# Designing a minibinder against the XerC recombinase domain

How can a small helical protein hold on to a surface that mixes oily side chains, charged groups and exposed backbone? Nonpolar patches call for a close fit, while any polar group that gives up its water needs a new partner. That is the problem posed by our site on the Tyr recombinase domain of tyrosine recombinase XerC from Pseudomonas putida. All structures and binding effects here are inferred by computation, and none is an experimental observation.

Target sequence: RLPKVLDTDRALQLLDGGVDDDFIARRDQAILELFYSSGLRLSELTNLDLDHLDLAAGLVQVLGKGGKARVLPVGRKAREALQAWYRLRGIGNPRDRAVFITRQGNRISPQAVRLRVKAAGERELGQHLHPHMLRHSFASHVLESSQDLRAVQEMLGHADISTTQIYTHLDFQHLAAVYD

Starting binder, 64 residues with three helices: QRYRLSREEAFDQIFKIAIRQLHAKGVSKSEIRRVGLLYARYERSKSLSDFLVFLRAARELLSR

The two are predicted to dock like this:
């Protein structure tokens, strides 16, 4: 009854499939990647405007309740998907500054996003998928990385860390976390 | 695949963790942006020295 969290293998199955180079496919891929990469809420994603994304710095700024901004990372695959989407977004003749728009140029609605995520889950995974599952999967994968957080903090806190120590430590911890 | 970890994937995780920690610590948006730009420089160059510059900048801000 608790929504299932996508494990890493299922998330890769969802996200690493080939993407047709058309308006809807590129938009939907960028939506999926951004949910997974940055853990946005559904409303935060649909309310996202172009100037809230700083792709050069790999950041997204979202307005929370009370107008308080929070800054989240945008991972490499999400940045690539957003760049591919940006190349096609203009074809929809956007009517406002929304990052994600319909073919008619309107800001995509939360209901439309839910339907597109559901369709992607059925098509790619053969299972039900809701945006909160992607956000929860992000939280679970961050928690797996946060079980290694002490190790990362030790690396960030050491005055003289080598590249070999970074690779060895992260590879071991990631293999242990992913290995079941 | 269970072993889809690459150097680029590992560094992407470090970047994401660093940004979240900087934000949680209350580091200013402008300083977080500066750290992000250092990481972007690494991504363009693929130079390990550029990655270490990013890492040291993040460490400095986290140690305040």
């Amino acid at each position: 009854r608790l929504p299932k969290v996508l494990d890493t293998d299922r998330a890769l199955q969802l996200l690493d499939g080939g993407v047709d180079d058309d308006f809807i496919a590129r938009r939907d891929q960028a939506i999926l990647e951004l949910f997974y990469s940055s853990g946005l809420r559904l409303s935060e994603l649909t309310n996202l405007d172009l100037d809230h994304l700083d792709l050069a710095a790999g950041l997204v700024q979202v307005l929370g309740k009370g107008g308080k901004a929070r800054v989240l990372p945008v991972g490499r695959k999400a940045r690539e998907a957003l760049q591919a989407w940006y190349r096609l977004r203009g074809i929809g003749n956007p009517r406002d500054r929304a990052v994600f728009i319909t073919r008619q140029g309107n800001r995509i609605s939360p209901q439309a996003v839910r339907l597109r995520v559901k369709a992607a889950g059925e098509r790619e995974l053969g299972q039900h998928l809701h945006p909160h599952m992607l956000r929860h999967s992000f939280a679970s994968h961050v928690l797996e990385s946060s079980q290694d957080l002490r190790a990362v903090q030790e690396m960030l806190g050491h005055a003289d860390i080598s590249t070999t120590q970074i690779y060895t430590h992260l590879d071991f911890q990631h293999l242990a976390a992913v290995y079941d | 695949q269970r072993y889809r970890l690459s150097r680029e994937e590992a560094f992407d995780q470090i970047f994401k963790i660093a940004i979240r920690q900087l934000h949680a610590k209350g580091v200013s948006k402008s300083e977080i942006r500066r750290v992000g730009l250092l990481y972007a420089r690494y991504e363009r160059s693929k130079s390990l020295s550029d990655f270490l510059v990013f890492l040291r900048a993040a460490r400095e801000l986290l140690s305040r």

Each trial makes one substitution in the binder and is compared with the best design so far.

## 1. Ile14→Thr

Is Ile14→Thr, in the first helix, worth synthesizing if we want tighter binding?

Result: No, it is predicted to bind far worse. Ile14 rests against Leu170 in a target loop, whereas the variant has no reliable placement on the target. Threonine is smaller and carries a hydroxyl, which probably makes it a poor partner for leucine.

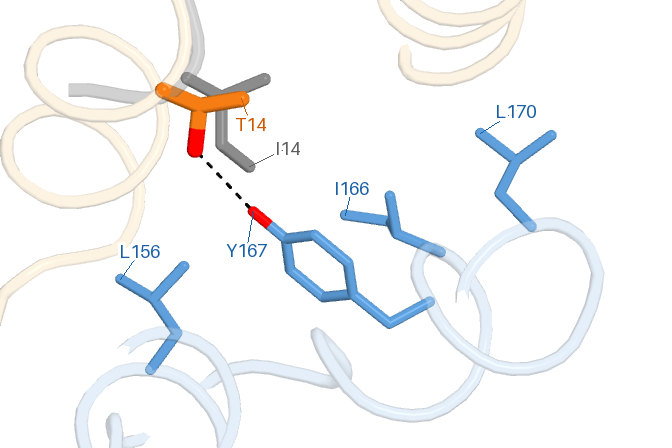
Ile14→Thr with target Leu156, Ile166, Tyr167 and Leu170, showing the old side chain in gray, the new one in orange and target residues in blue. Each close-up shows one of several predicted models, with close polar atoms joined by dashes; the text follows the consensus of the predictions, so the two can differ.

## 2. His23→Ser

Does His23→Ser, further along that helix, compromise binding?

Result: It doesn't; predicted binding becomes much stronger. His23 lies against target Arg70, while Ser23 hydrogen-bonds to the backbone of Val71 in the same strand. Binder Ile32 also gains contact with Val71, although binder Arg7 and Leu48 lose target Tyr167 and Thr163, respectively. A short polar side chain plausibly lets the helix sit closer to the strand. Ser23 is carried forward.

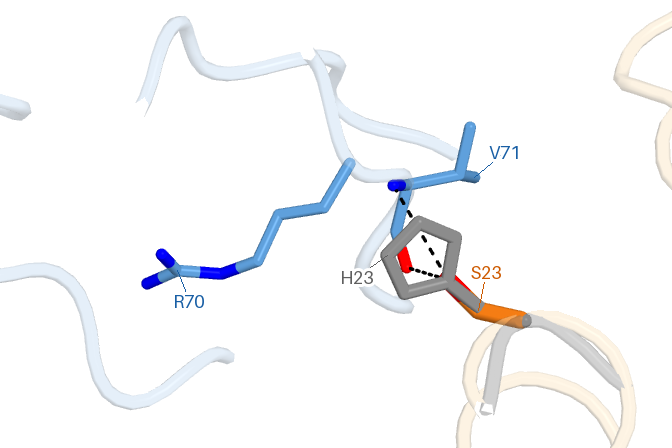
His23→Ser with target Arg70 and Val71.

## 3. Asp12→Val

Does Asp12→Val, also in the first helix, raise affinity?

Result: It doesn't; computed affinity falls sharply. Asp12 touches target Gly75 and hydrogen-bonds to the backbone of Arg76. Valine's side chain cannot accept that bond, which may be why no dependable complex emerges.

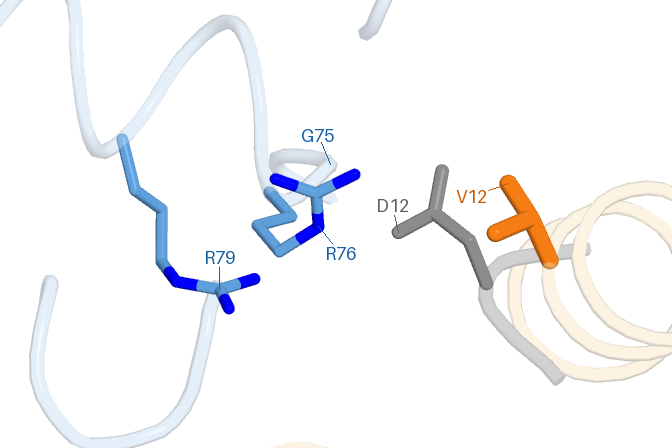
Asp12→Val with target Gly75, Arg76 and Arg79.

## 4. Glu43→Ala

What happens to binding if we choose Glu43→Ala in the second helix?

Result: It is predicted to get much weaker. Glu43 forms a salt bridge with Arg79 on a target helix. Alanine has neither the charge nor the reach, and the variant's position becomes uncertain, suggesting that this ion pair helps anchor the binder.

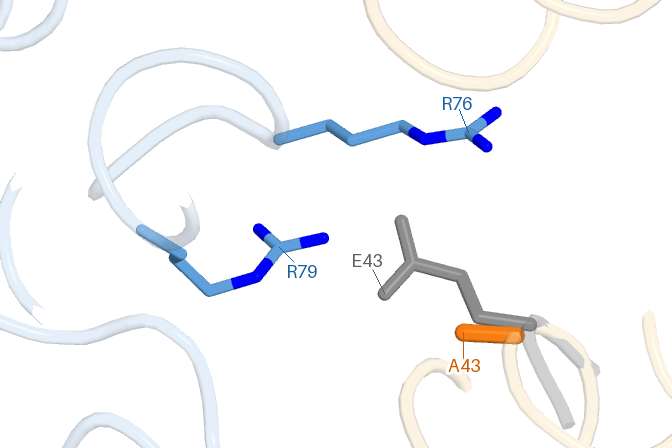
Glu43→Ala with target Arg76 and Arg79.

## 5. Leu37→Trp

Does Leu37→Trp, in the second helix, leave binding unchanged?

Result: No, modelled binding drops a long way. Leu37 covers Ala56 and Ala57 in a target loop, while tryptophan touches only Ala56. The binder shifts, and its Glu8 gains a salt bridge to target Arg76 without making up the loss. The large ring probably fits these small residues poorly.

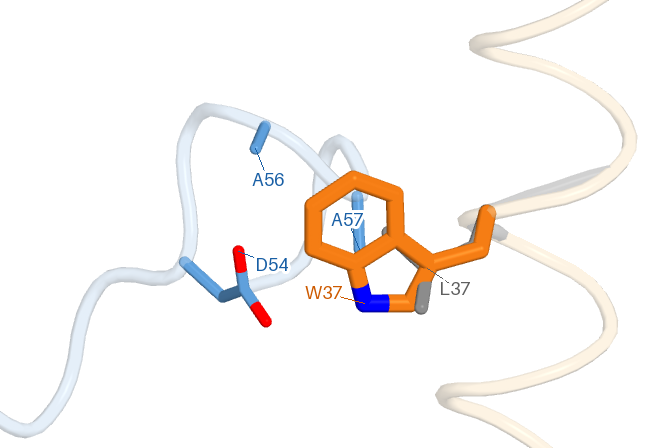
Leu37→Trp with target Asp54, Ala56 and Ala57.

## 6. Glu8→Pro

Would Glu8→Pro, early in the first helix, be worth making for tighter binding?

Result: No, we expect far weaker binding. Glu8 has no persistent target contact in the best design so far, so lost contacts do not explain why the variant finds no convincing position. Proline may distort the helix, or the negative charge near target Arg76 may matter.

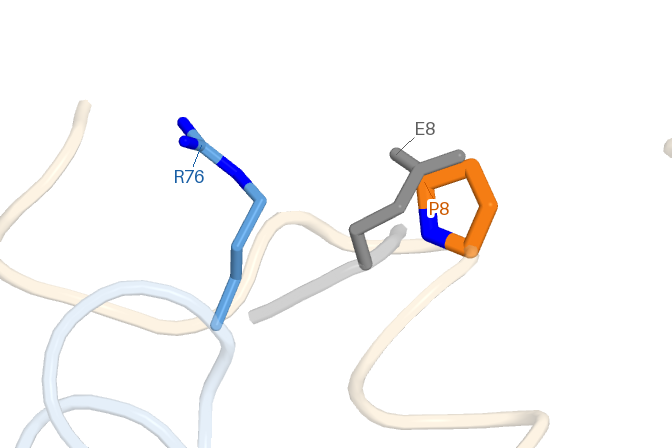
Glu8→Pro with target Arg76.

## 7. Phe15→Asn

Is binding compromised by Phe15→Asn in the first helix?

Result: Yes, severely, according to the prediction. Phe15 lies over target Gly58, where the absence of a side chain lets a flat ring approach the backbone. Small, polar asparagine probably cannot cover that surface, and the variant cannot be placed with confidence.

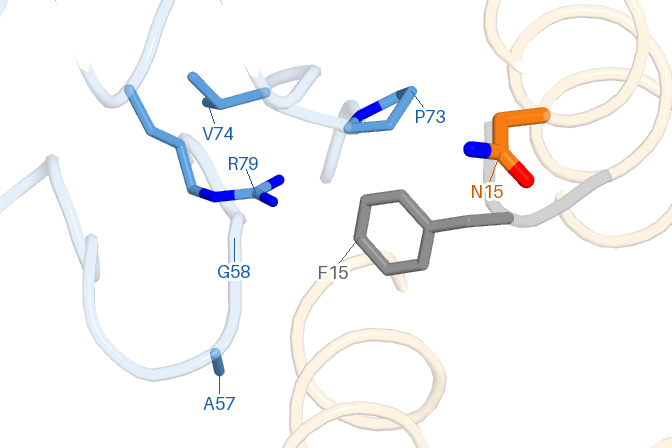
Phe15→Asn with target Ala57, Gly58 and Pro73.

## 8. Leu5→Tyr

Can Leu5→Tyr, in the loop before the first helix, raise affinity?

Result: It lowers predicted affinity greatly. Leu5 only grazes target His141, yet with tyrosine the complex is poorly defined. The larger ring might crowd the target helix, but so faint a contact leaves the cause unclear.

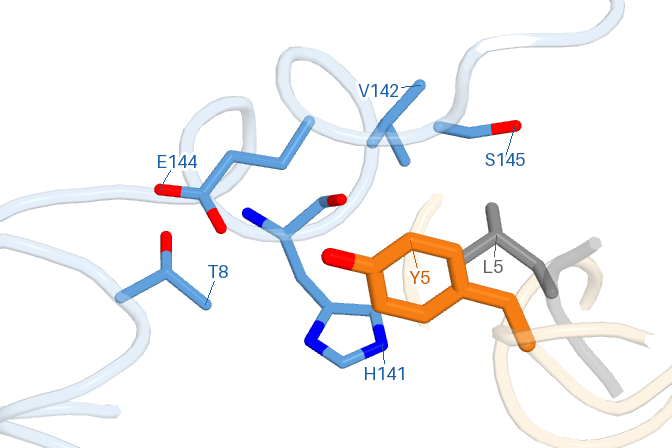
Leu5→Tyr with target His141, Val142, Glu144 and Ser145.

## 9. Gln13→Leu

What happens if we go with Gln13→Leu in the first helix?

Result: Computed binding gets much weaker. Gln13 just brushes target Phe138, His141 and Val142, while leucine makes fuller contact with Pro73 and Phe138. However, the binder moves, and its Lys29 loses a hydrogen bond to target Gln61. The new nonpolar contact may come at the expense of the overall fit.

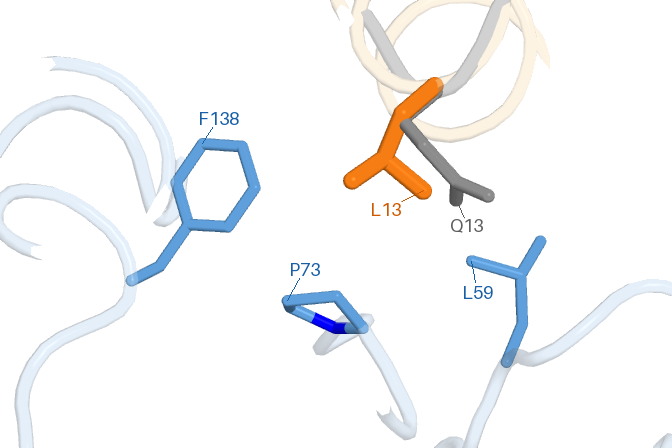
Gln13→Leu with target Leu59, Pro73 and Phe138.

## 10. Ile32→Asp

Does Ile32→Asp, in the second helix, leave binding as it is?

Result: No, predicted binding goes down steeply. Ile32 nestles against Leu59 and Val71 on the target's strands, whereas the variant settles into no trustworthy arrangement. Burying a carboxylate against these hydrocarbons would strip away its water with nothing in return, a likely reason for the loss.

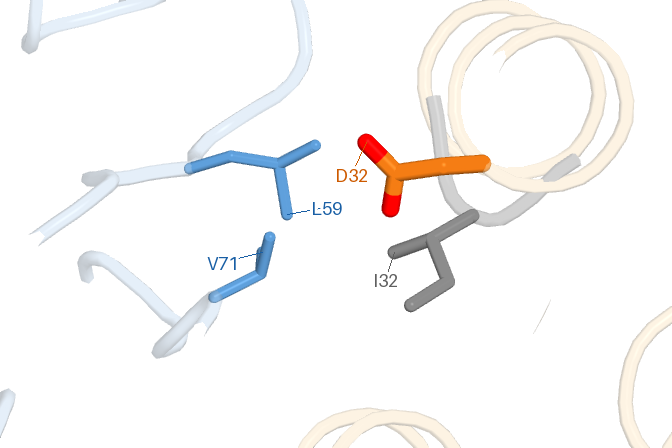
Ile32→Asp with target Leu59 and Val71.

## 11. Leu55→Lys

Is Leu55→Lys, in the third helix, worth synthesizing for a tighter complex?

Result: Probably not; predicted binding looks about the same. Leu55 has no lasting target contact in the best design so far, while lysine touches target Leu156 and hydrogen-bonds to its backbone. The binder shifts, bringing its Ile17 against target Ala139 and Met155, and its Arg20 against Leu143. The cost of restraining and dehydrating lysine may cancel these gains. We keep Leu55.

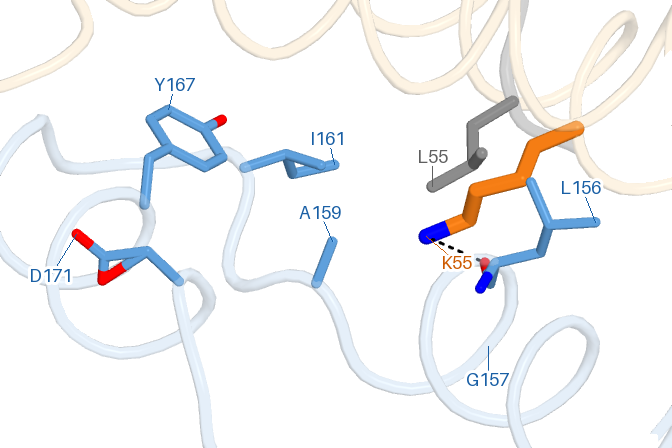
Leu55→Lys with target Leu156, Gly157 and Ala159.

## 12. Tyr39→Trp

Does Tyr39→Trp, in the second helix, compromise binding?

Result: Yes, modelled binding is weaker. Tyr39 skims target Arg79, and tryptophan holds no consistent contact. The binder repositions, with its Phe15 reaching target Pro73. Extra bulk may disturb the seating, though the contacts offer no clear explanation.

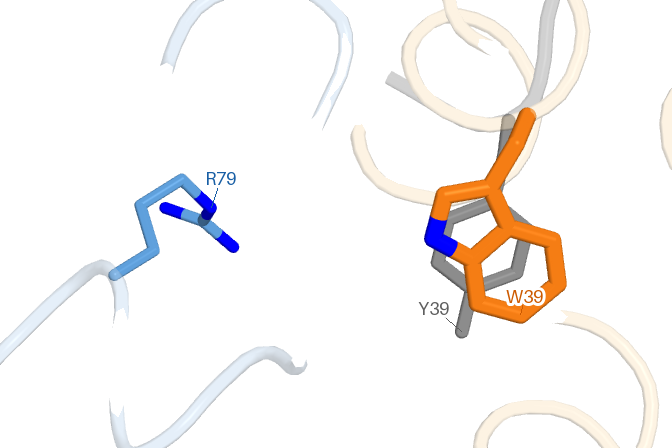
Tyr39→Trp with target Arg79.

## 13. Arg33→Asn

Does Arg33→Asn, in the same helix, strengthen binding?

Result: It doesn't; it is predicted to weaken it greatly. The salt bridge from Arg33 to target Asp54 becomes a hydrogen bond from a shorter, neutral side chain. As the binder shifts, its Leu37 loses target Ala56 and its Leu55 gains Met155. Arginine's charge and length both seem useful here.

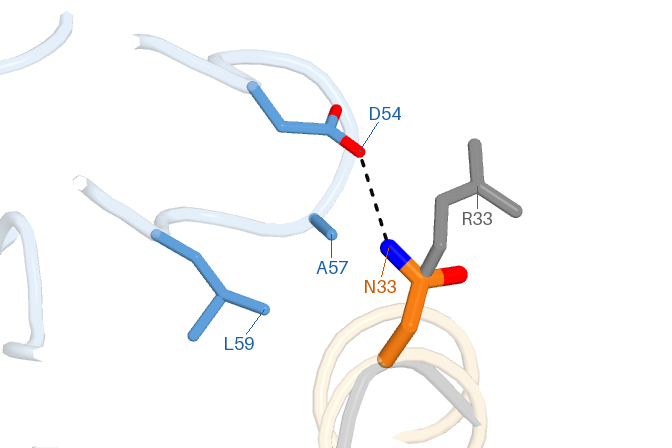
Arg33→Asn with target Asp54, Ala57 and Leu59.

## 14. Ile32→Phe

What happens to binding if we return to position 32 with Ile32→Phe?

Result: Very little; the prediction is roughly unchanged. Of isoleucine's two target partners, phenylalanine keeps Val71 and gives up Leu59. The binder moves, separating its Lys29 from target Gln61, while its Arg4 and Leu5 meet target Asp148 and its Ile14 meets Leu149. Together with the aspartate variant, this suggests that nonpolar character matters more here than exact shape. We keep Ile32.

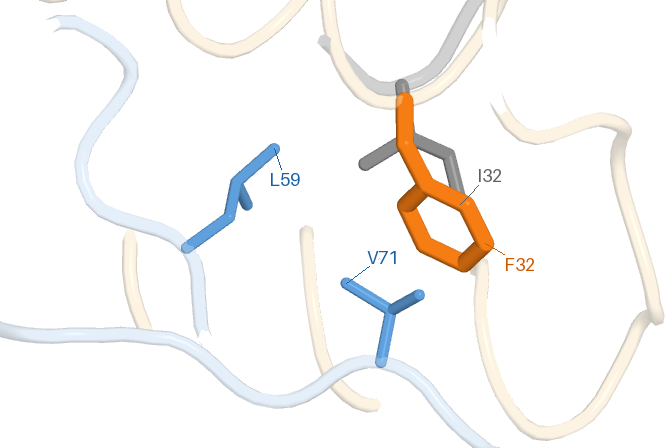
Ile32→Phe with target Leu59 and Val71.

## 15. Lys29→Tyr

Does Lys29→Tyr, in the second helix, leave binding unchanged?

Result: No, predicted binding goes up. Lys29 touches and hydrogen-bonds to target Gln61. Tyrosine hydrogen-bonds to Asp54 instead and spreads across Leu59, Gln61 and Val71. The binder shifts, and its Leu55 reaches target Ile166. A ring with a polar tip probably suits this nonpolar patch bordered by an acid. Tyr29 is carried forward.

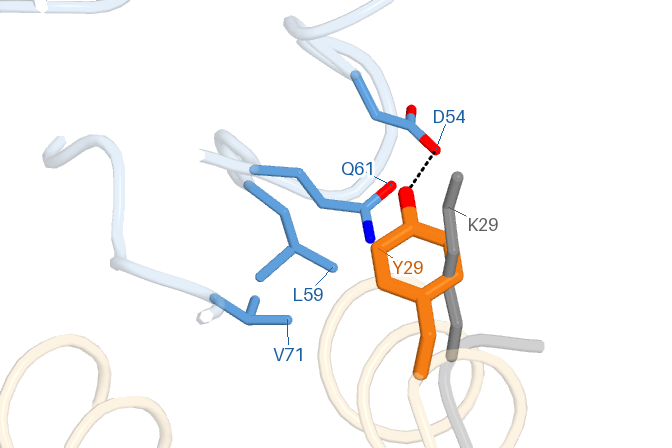
Lys29→Tyr with target Asp54, Leu59, Gln61 and Val71.

## The resulting design

The best design overall combines His23→Ser and Lys29→Tyr. It is predicted to bind far better than the starting design, with a confidently modelled interface.

Final sequence: QRYRLSREEAFDQIFKIAIRQLSAKGVSYSEIRRVGLLYARYERSKSLSDFLVFLRAARELLSR

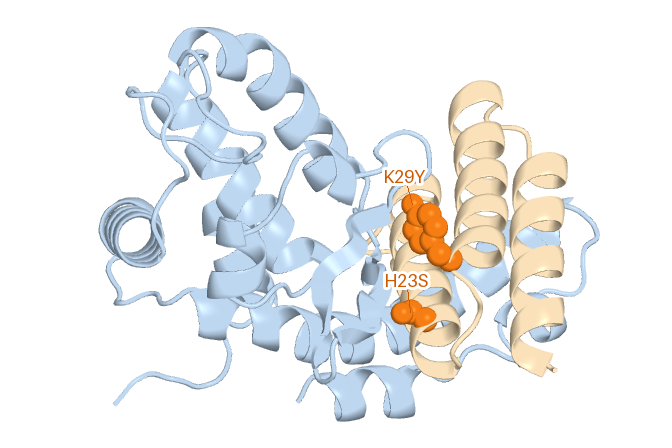
The whole final complex, with the target in pale blue, the binder in pale orange, and the changed side chains, Ser23 and Tyr29, as orange spheres.

## What does this target want from a binder?

Along the target's strands, the predictions favor a small hydrogen-bonding residue at binder position 23 for the Val71 backbone. They also favor a nonpolar residue at 32 and tyrosine at 29, covering Leu59 and Val71 while the hydroxyl reaches Asp54.

The favored polar anchors are binder Asp12 at the target's Arg76 backbone, binder Arg33 at Asp54 and binder Glu43 at Arg79. Nonpolar support comes from binder Ile14 against Leu149 and Leu170, Phe15 over Gly58, and Leu37 on Ala56 and Ala57. Binder Ile19, beside target Leu59 and Pro73, and binder Arg20, bonded to the target's Ser38 backbone, persist from the start, but no trial tests them.

The predictions argue against removing those charges, putting polar residues at binder positions 14, 15 or 32, and placing larger rings at 5, 37 or 39. Proline at 8 and leucine at 13 are also disfavored. Throughout, a new contact counts only if the modelled fit of the whole binder improves with it.